This site poses a mixed chemical problem. Hydrophobic side chains on the target's strands and helices lie beside polar, charged loops, so a binder has to cover a greasy surface while also satisfying hydrogen-bonding groups and charges. The target is part of a bacterial triosephosphate isomerase, and the binder is a nanobody. Computation, not measurement, supplies every structure here and every verdict on whether a change strengthens, weakens or preserves binding.

Target sequence: MARRPLVMGNWKLNGSKAFTKELIEGLKAELANVNGCDVAIAPPVMYLAEAETALVGSKIVLGAQNVDVNVKGAFTGDISTEMLKDFGAKYIIIGHSERRTYHKESDEFIAKKFAALKKQV

Starting nanobody: QVQLQESGGGLVQAGGSLRLSCAASGSVLSDDMMGWYRQAPGKQREFVAISWGVFNIRAGSVKGRFTISRDNAKNTVYLQMNSLEPEDTAVYYCNVRSDYGEYWGQGTQVTVSA

Co-folded model of the target and the binder:
């Protein structure tokens, strides 16, 4: 079976409650008859729960923009792979150039994020 | 910084057509969101359409009548408005959400007479 193309819509640092509703409702309507590719969106973490709810009944897949390396414990403020999965994220953006540049994420650090994701399989 | 200039508004009879343009000065990437909102007197500003990478997204109320398009080389987004009705009367605002923030144009008036 041939692999279907995937189109990912990364929201970057954009969003509000109203924007989440408007964008997702519009996407569902515009993509209702799309059969040639799979579509995913990656909202900021604050809007994952609202996006999950709004995407019910559609083929649009939910993604996340980032994940932290730590899974549980004394890492106040971190967001784990388990949390993202719990909120319905199927894709996680890892190693984005903006994070490499502005947050100085090294190849070693990015590899740790991949390792944390593999433990979730 | 991004500055936005709308054009193409005016007075048209119901059933008519208009094409709005919004030219952005400054750096706008193809996957930045460029689009249109509108505000009728006494109403809240409402979403009309957004161009976002490969996605063109319209509000349900204008789907089938309005088409959004974008020329990334000119940093310009267009709104083709067909089959206009009096309820489409509003000030139409260009909106850009980029790496540097959210920007609004000053608006262009569209008036649809019966």
């Amino acid at each position: 079976m041939a692999r279907r193309p995937l189109v990912m819509g990364n929201w970057k640092l954009n969003g509000s409650k109203a924007f989440t509703k408007e964008l997702i409702e519009g996407l569902k309507a515009e993509l209702a008859n799309v059969n040639g590719c799979d579509v995913a969106i990656a909202p900021p973490v604050m809007y994952l729960a609202e996006a999950e709810t709004a995407l019910v009944g559609s083929k649009i897949v939910l993604g996340a923009q980032n994940v932290d390396v730590n899974v549980k414990g004394a890492f106040t403020g971190d967001i784990s792979t388990e949390m993202l999965k719990d909120f319905g994220a199927k894709y996680i953006i890892i190693g984005h150039s903006e994070r490499r540049t502005y947050h100085k994420e090294s190849d070693e650090f990015i590899a740790k994020k991949f390792a944390a994701l593999k433990k979730q399989v | 910084q991004v500055q936005l200039q709308e054009s193409g508004g005016g007075l048209v009879q119901a059933g008519g057509s208009l094409r709005l343009s919004c030219a952005a000065s400054g750096s706008v990437l193809s996957d930045d969101m460029m689009g249109w909102y509108r505000q009728a007197p006494g109403k809240q500003r409402e979403f009309v359409a957004i161009s976002w990478g490969v996605f063109n997204i319209r509000a349900g109320s204008v789907k089938g009548r309005f088409t959004i398009s974008r020329d990334n080389a000119k940093n310009t987004v267009y709104l083709q408005m067909n089959s206009l009705e009096p309820e489409d009367t509003a000030v139409y605002y260009c909106n850009v959400r980029s790496d540097y923030g959210e920007y609004w144009g000053q608006g262009t008036q569209v008036t649809v007479s019966a």

Numbering runs sequentially along each chain and follows no antibody scheme. All substitutions are in the binder, and each design is compared with the baseline, the best design up to that point.

## Design 1: F55L and I57V

Problem: In CDR2, F55 packs against target V7, L27 and V39, and I57 against target L23, G26 and L27. What happens when both shrink, with F55L and I57V?

Solution: Predicted affinity increases, and this becomes the baseline. L55 keeps the same partners, while V57 lets go of L23. The pose shifts: binder F47 gains target F19 and L23, binder M33 moves from target F19 to G9, and binder D31 loses its salt bridge to target K12. Smaller side chains may let the loop settle better, but neither substitution can be credited alone.

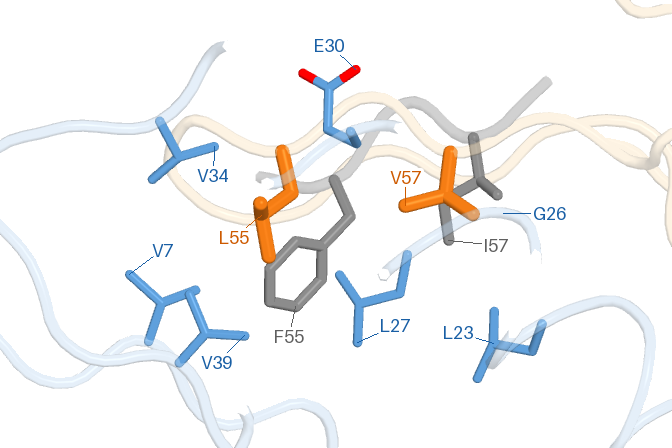
F55L and I57V near target V7, L23, L27 and V39, with old side chains gray, new ones orange and target residues blue. Each close-up shows one of several predicted models, with close polar atoms joined by dashes; the text counts only contacts that most of the models share.

## Design 2: D99N and G101L

Problem: In CDR3, D99 makes a backbone hydrogen bond to target S97, and G101 grazes target K12 and E98. How do D99N and G101L fare together?

Solution: The modelled interaction gets much weaker, so both are dropped. N99 bonds to target K12 and H96 instead, L101 only brushes K12, and binder M33, V54 and L55 lose packing. Removing a charge or a flexible glycine could each unsettle the loop.

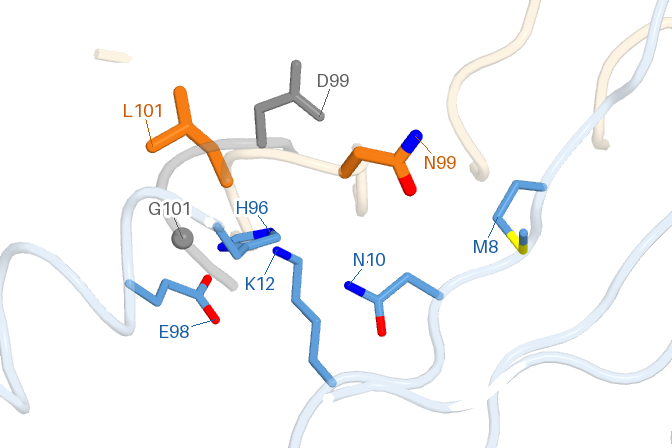
D99N and G101L near target K12, H96 and E98.

## Design 3: R58K

Problem: R58 in CDR2 starts out in a salt bridge with target E30, but in the baseline it only skims target G26. Does R58K, which keeps the charge, matter?

Solution: Predicted affinity rises, and R58K is carried forward. K58 has just faint contact with target E22 and G26, but binder L55 and V57 now pack on target E30, and binder N56 makes a backbone hydrogen bond to it. The benefit seems indirect, with the loop lying closer to the helix.

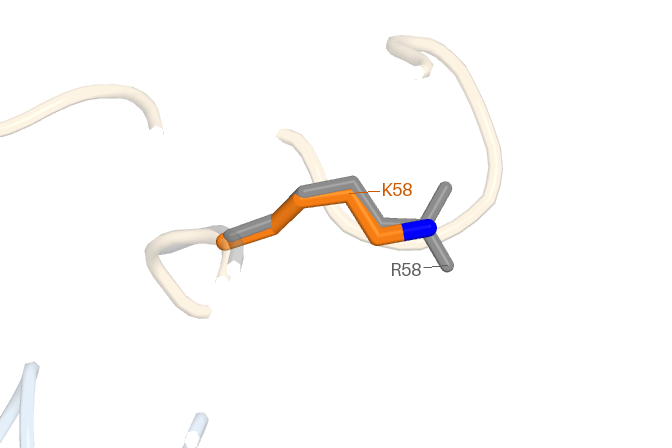
R58K, with no target residue close enough to be drawn.

## Design 4: R97K

Problem: R97 in CDR3 hydrogen-bonds to the backbone of target W11 and packs on target K12 and N14. What does R97K do?

Solution: This design is expected to be a stronger binder and becomes the baseline. K97 packs on target W11 and K12, without the hydrogen bond. A slimmer side chain that is still positive may fit this loop more comfortably.

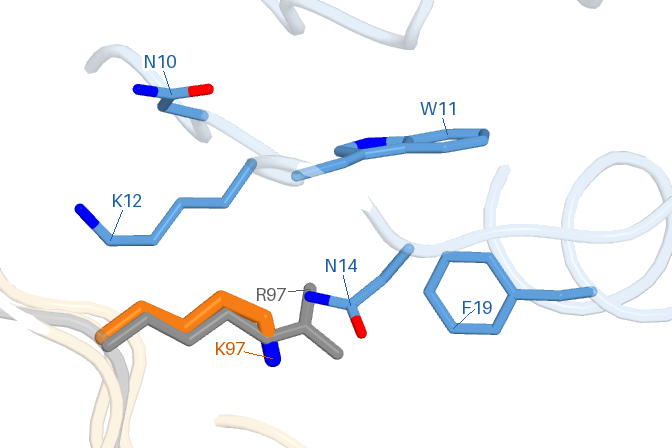
R97K beside target W11, K12 and N14.

## Design 5: G53F

Problem: G53 in CDR2 makes slight contact with target V7. What follows when G53F adds an aromatic ring?

Solution: Predicted affinity falls sharply, and glycine stays. F53 does pack on V7, and binder W52 gains target I41, but binder F47 loses target L23 and binder V57 loses target E30. A side chain here probably displaces the loop, trading away better contacts.

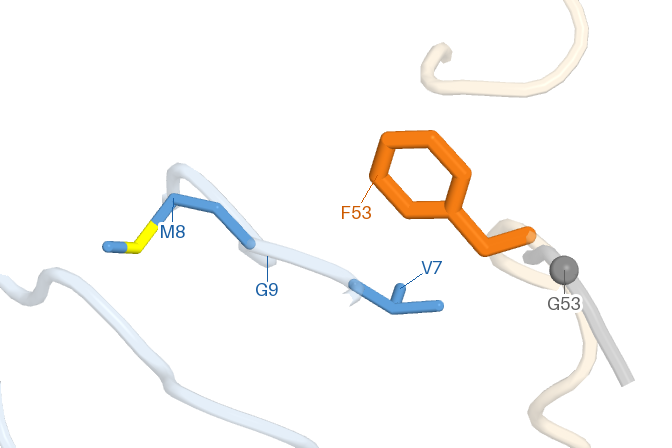
G53F beside target V7, M8 and G9.

## Design 6: Y100M

Problem: Y100 in CDR3 rests against target S97. How does the flexible side chain of Y100M compare?

Solution: Predicted affinity holds about steady, and the baseline is unchanged. M100 only grazes target S97 and E98, which suggests that the ring's packing contributes little.

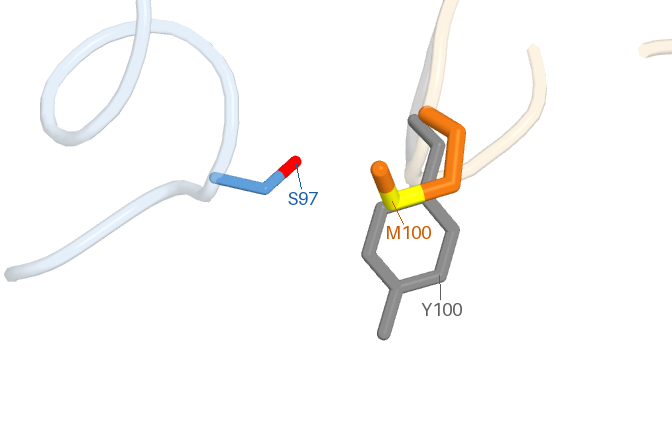
Y100M beside target S97.

## Design 7: S98T

Problem: S98 in CDR3 forms a backbone hydrogen bond with target K12. What is the effect of the extra methyl group in S98T?

Solution: The change is computed to be roughly neutral and is not adopted. T98 keeps the bond, plausibly because a backbone contact depends little on such a small side-chain difference.

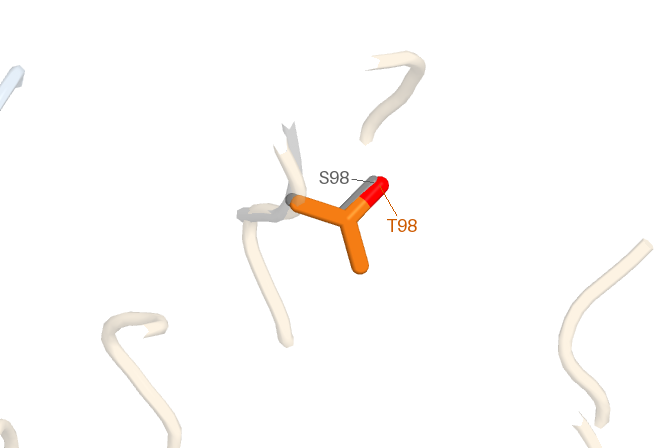
S98T, with no target residue within drawing range.

## Design 8: E102Y

Problem: E102 in CDR3 hydrogen-bonds to target N14. How does E102Y, a neutral ring with a hydroxyl, perform?

Solution: Predicted affinity decreases, so glutamate stays. Y102 also bonds to N14 and even packs against it, so the contacts do not explain the loss. The negative charge may matter, perhaps because target K12 is nearby.

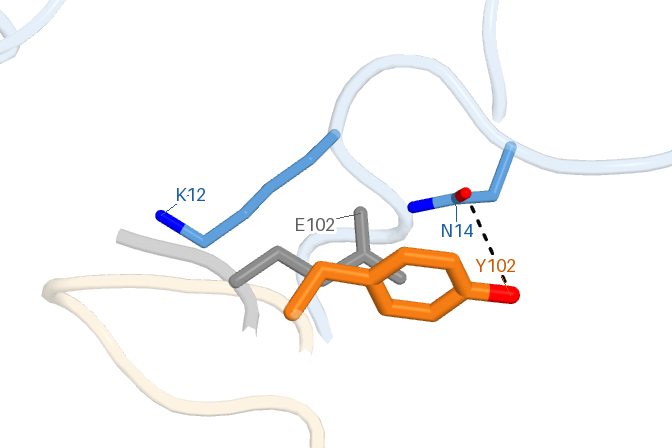
E102Y near target K12 and N14.

## Design 9: E102R

Problem: E102R reverses the charge of that same partner of target N14. What happens?

Solution: This is computed to be strongly unfavorable and is set aside. No reliable binding geometry emerges, so there are no new contacts to read. Repulsion from target K12 is one possible cause.

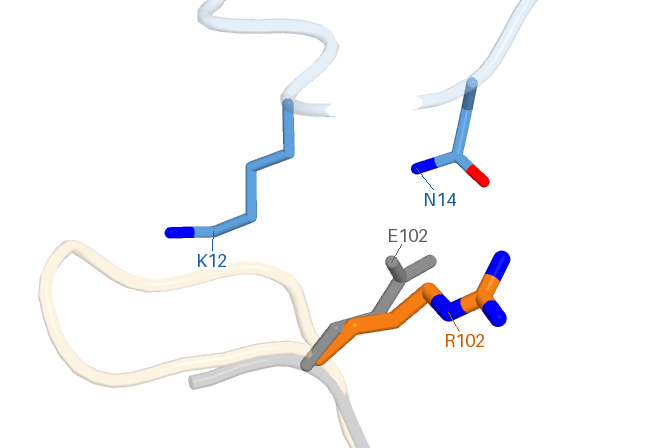
E102R laid onto the baseline pose, near target K12 and N14.

## Design 10: W52L

Problem: W52 in CDR2 lies against target V7, G9 and L27. What comes of W52L, which is smaller but still hydrophobic?

Solution: The modelled interaction gets far weaker, and tryptophan remains. L52 touches V7 and G9 but not L27, while binder F47 loses target L23 and binder V57 slides from target E30 to L23. The broad indole appears to bridge strand and helix in a way leucine cannot.

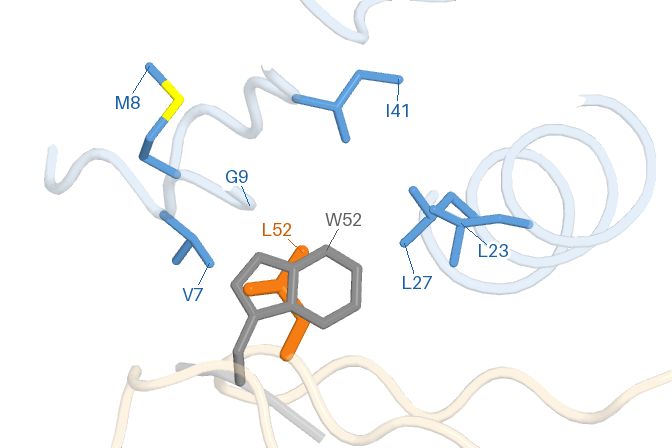
W52L among target V7, G9, L23, L27 and I41.

## Design 11: K97Q

Problem: K97 packs on target W11 and K12. How does the polar but uncharged K97Q fare?

Solution: Predicted affinity falls steeply, and lysine is retained. Q97 merely brushes target N10, W11 and N14, and binder M33, L55 and V57 all lose packing. Lysine's reach, its charge or both probably help seat the binder.

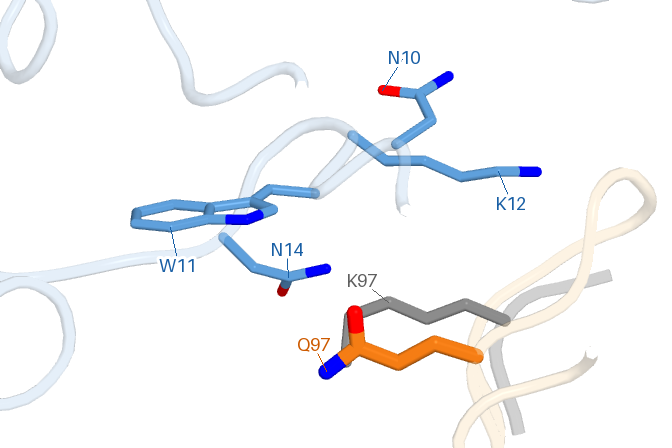
K97Q beside target N10, W11, K12 and N14.

## Design 12: V57L

Problem: V57 sits against G26, L27 and E30 on the target helix. What does one more carbon, through V57L, bring?

Solution: The design is expected to be a much weaker binder and is discarded. Its placement on the target is too uncertain to interpret. The close approach allowed by target G26 may suit a compact, β-branched side chain better than leucine.

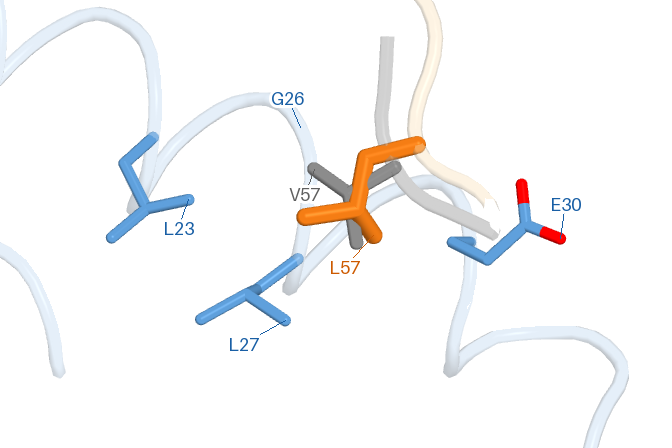
V57L beside target L23, G26, L27 and E30.

## Design 13: N56S and S98T

Problem: N56 in CDR2 makes a backbone hydrogen bond to target E30, as S98 does to target K12. What results from combining N56S and S98T?

Solution: Predicted affinity decreases greatly, and the pair is dropped. T98 keeps its bond, but S56 scarcely reaches E30, and binder L55 and V57 lose E30 too. Because S98T alone is about neutral, N56S is the likelier cause. Asparagine may support the shape of this turn.

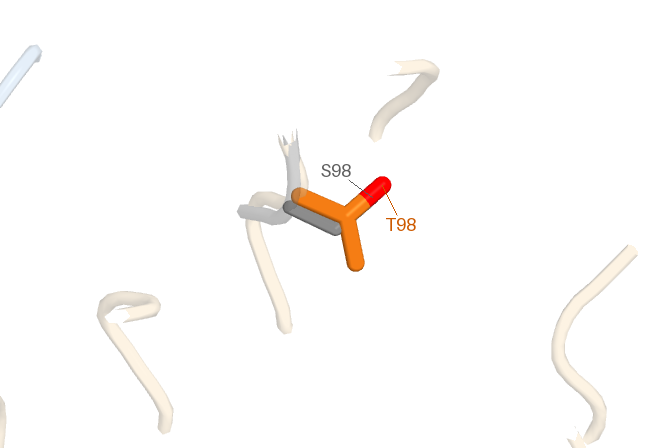
The S98T substitution, with no target residue near enough to be drawn.

## Design 14: K97E

Problem: K97E puts a negative charge where lysine lies against target W11 and K12. What is the outcome?

Solution: The substitution is computed to be highly unfavorable, so K97 stays. No dependable pose is found. Although an acid near target K12 might seem attractive, the series at 97 suggests a preference for a long, positive side chain.

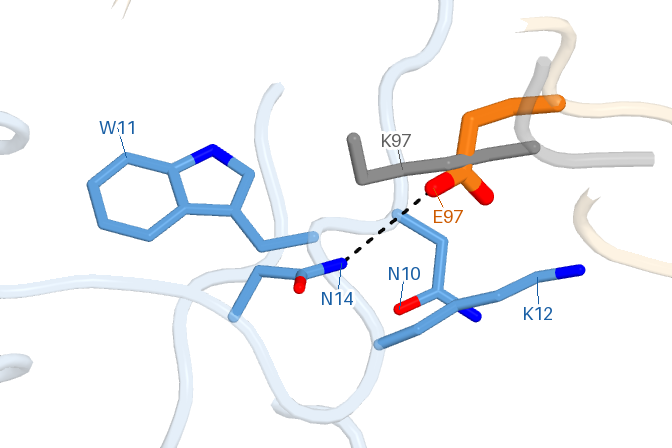
K97E near target N10, W11, K12 and N14.

## Design 15: L55Y and Y100I

Problem: L55 packs on target V7, L27, E30 and V39, and Y100 on target S97. How do L55Y and Y100I perform together?

Solution: Predicted affinity falls a long way, and neither is kept. The complex cannot be modelled with confidence. Tyrosine may be too large and polar for the hydrophobic patch at 55. Position 100 tolerates methionine, but branched isoleucine is not tested alone and could share the blame.

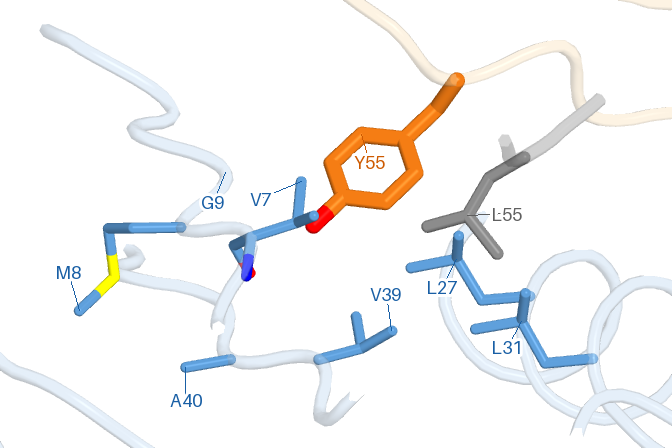
L55Y among target V7, L27, L31 and V39.

## Design 16: M33L

Problem: M33 in CDR1 lies against target G9 and N10. Does M33L, similar in size but branched, change anything?

Solution: The modelled interaction gets much weaker, and methionine stays. The binder has no clear placement. An unbranched, flexible chain may be needed to lie so close to the target strand.

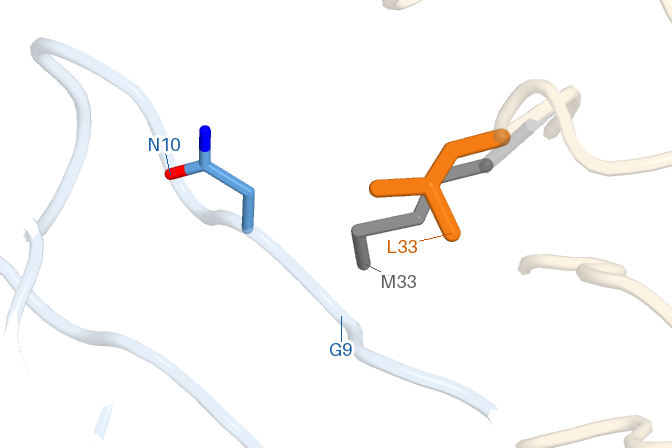
M33L beside target G9 and N10.

## Design 17: E102G

Problem: E102G removes the side chain that hydrogen-bonds to target N14. How does the design respond?

Solution: Predicted affinity decreases markedly, and E102 is retained. G102 makes no lasting contact, and new packing by binder M33, Y37 and W52 does not compensate. Every replacement tried here removes the negative charge, which supports a role for it, though glycine may also loosen the loop.

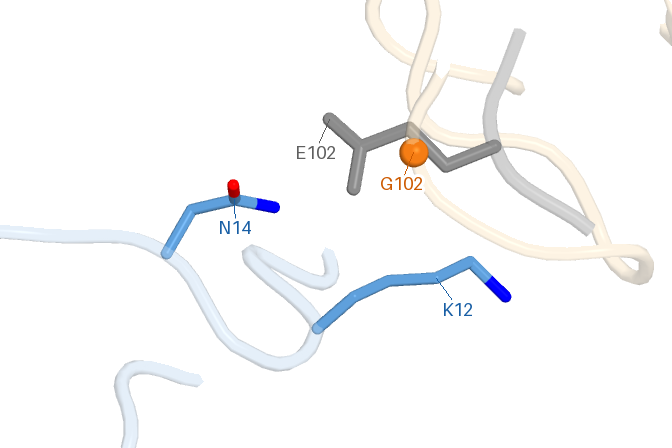
E102G near target K12 and N14.

## Design 18: M33R

Problem: M33R places a long, charged side chain at the contact with target G9 and N10. What follows?

Solution: A far weaker binder is expected, and the baseline stands. No trustworthy pose appears. Arginine is unbranched along its stem, but its bulky, charged tip may be hard to bury. Together with M33L, this points to a need for both slim shape and nonpolar character.

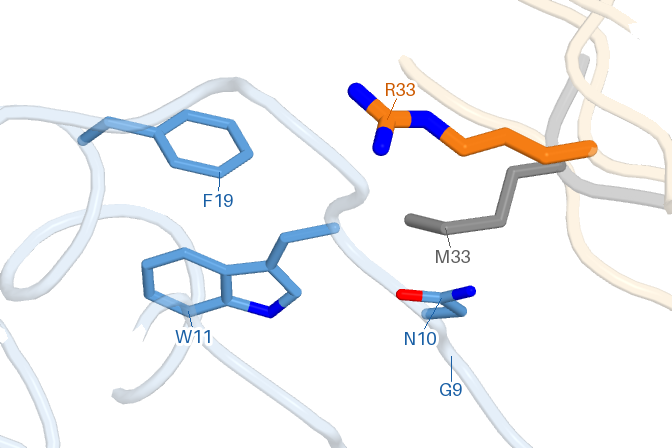
M33R near target G9, N10, W11 and F19.

## Design 19: G53T

Problem: G53 lightly touches target V7. What does a small polar side chain do there, in G53T?

Solution: The change is computed to be very unfavorable and is not kept. T53 still only grazes V7. Binder W52 gains target I41, but binder M33, F47 and L55 lose target G9, L23 and L27, respectively. Since small and large replacements both disrupt packing, the loop may depend on glycine's backbone freedom or its lack of bulk.

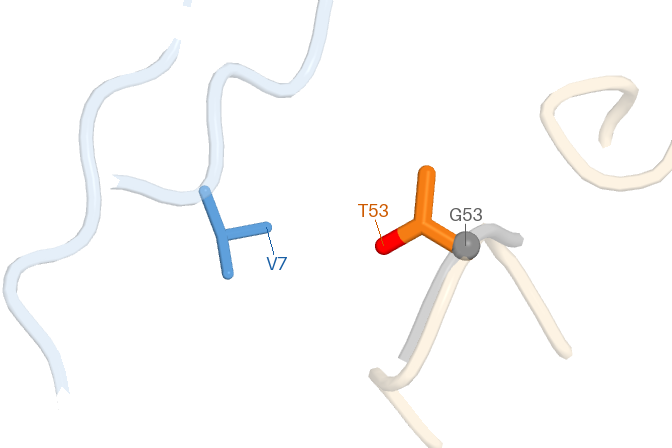
G53T beside target V7, with the baseline binder laid onto the new pose.

## What this target wants

The best design overall is design 4, which carries F55L, I57V, R58K and R97K. Its interface is modelled with confidence, and its predicted affinity is far higher than that of the starting nanobody.

Final nanobody: QVQLQESGGGLVQAGGSLRLSCAASGSVLSDDMMGWYRQAPGKQREFVAISWGVLNVKAGSVKGRFTISRDNAKNTVYLQMNSLEPEDTAVYYCNVKSDYGEYWGQGTQVTVSA

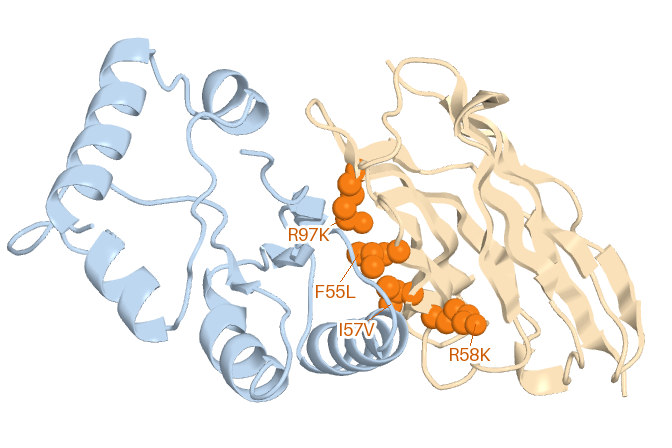
The whole final complex, with the target pale blue, the binder pale orange and the side chains that differ from the start as orange spheres.

The predictions favor a closely fitted hydrophobic CDR2. A broad aromatic at 52 spans target V7, G9 and L27. Leucine at 55 and valine at 57, introduced as a pair, cover the neighboring strand and helix surface. Glycine at 53, asparagine at 56 and lysine at 58 appear to help position this loop, including its hold on target E30. Flexible, nonpolar M33 lies on target G9 and N10. Binder F47 and I50 pack on target F19, and binder G60 makes a backbone hydrogen bond to target E22, though these positions are never varied.

At the target's polar loops, the predictions favor lysine at 97 against W11 and K12, and glutamate at 102 beside N14. Binder S98 and D99 add backbone hydrogen bonds. Position 98 also accepts threonine, and position 100 accepts methionine.

The predictions argue against adding a side chain at 53, shrinking 52, putting leucine at 57, adding branching or charge at 33, and removing or reversing the charge at 97 or 102. A new local contact is not enough, since in these models it often comes with lost packing elsewhere.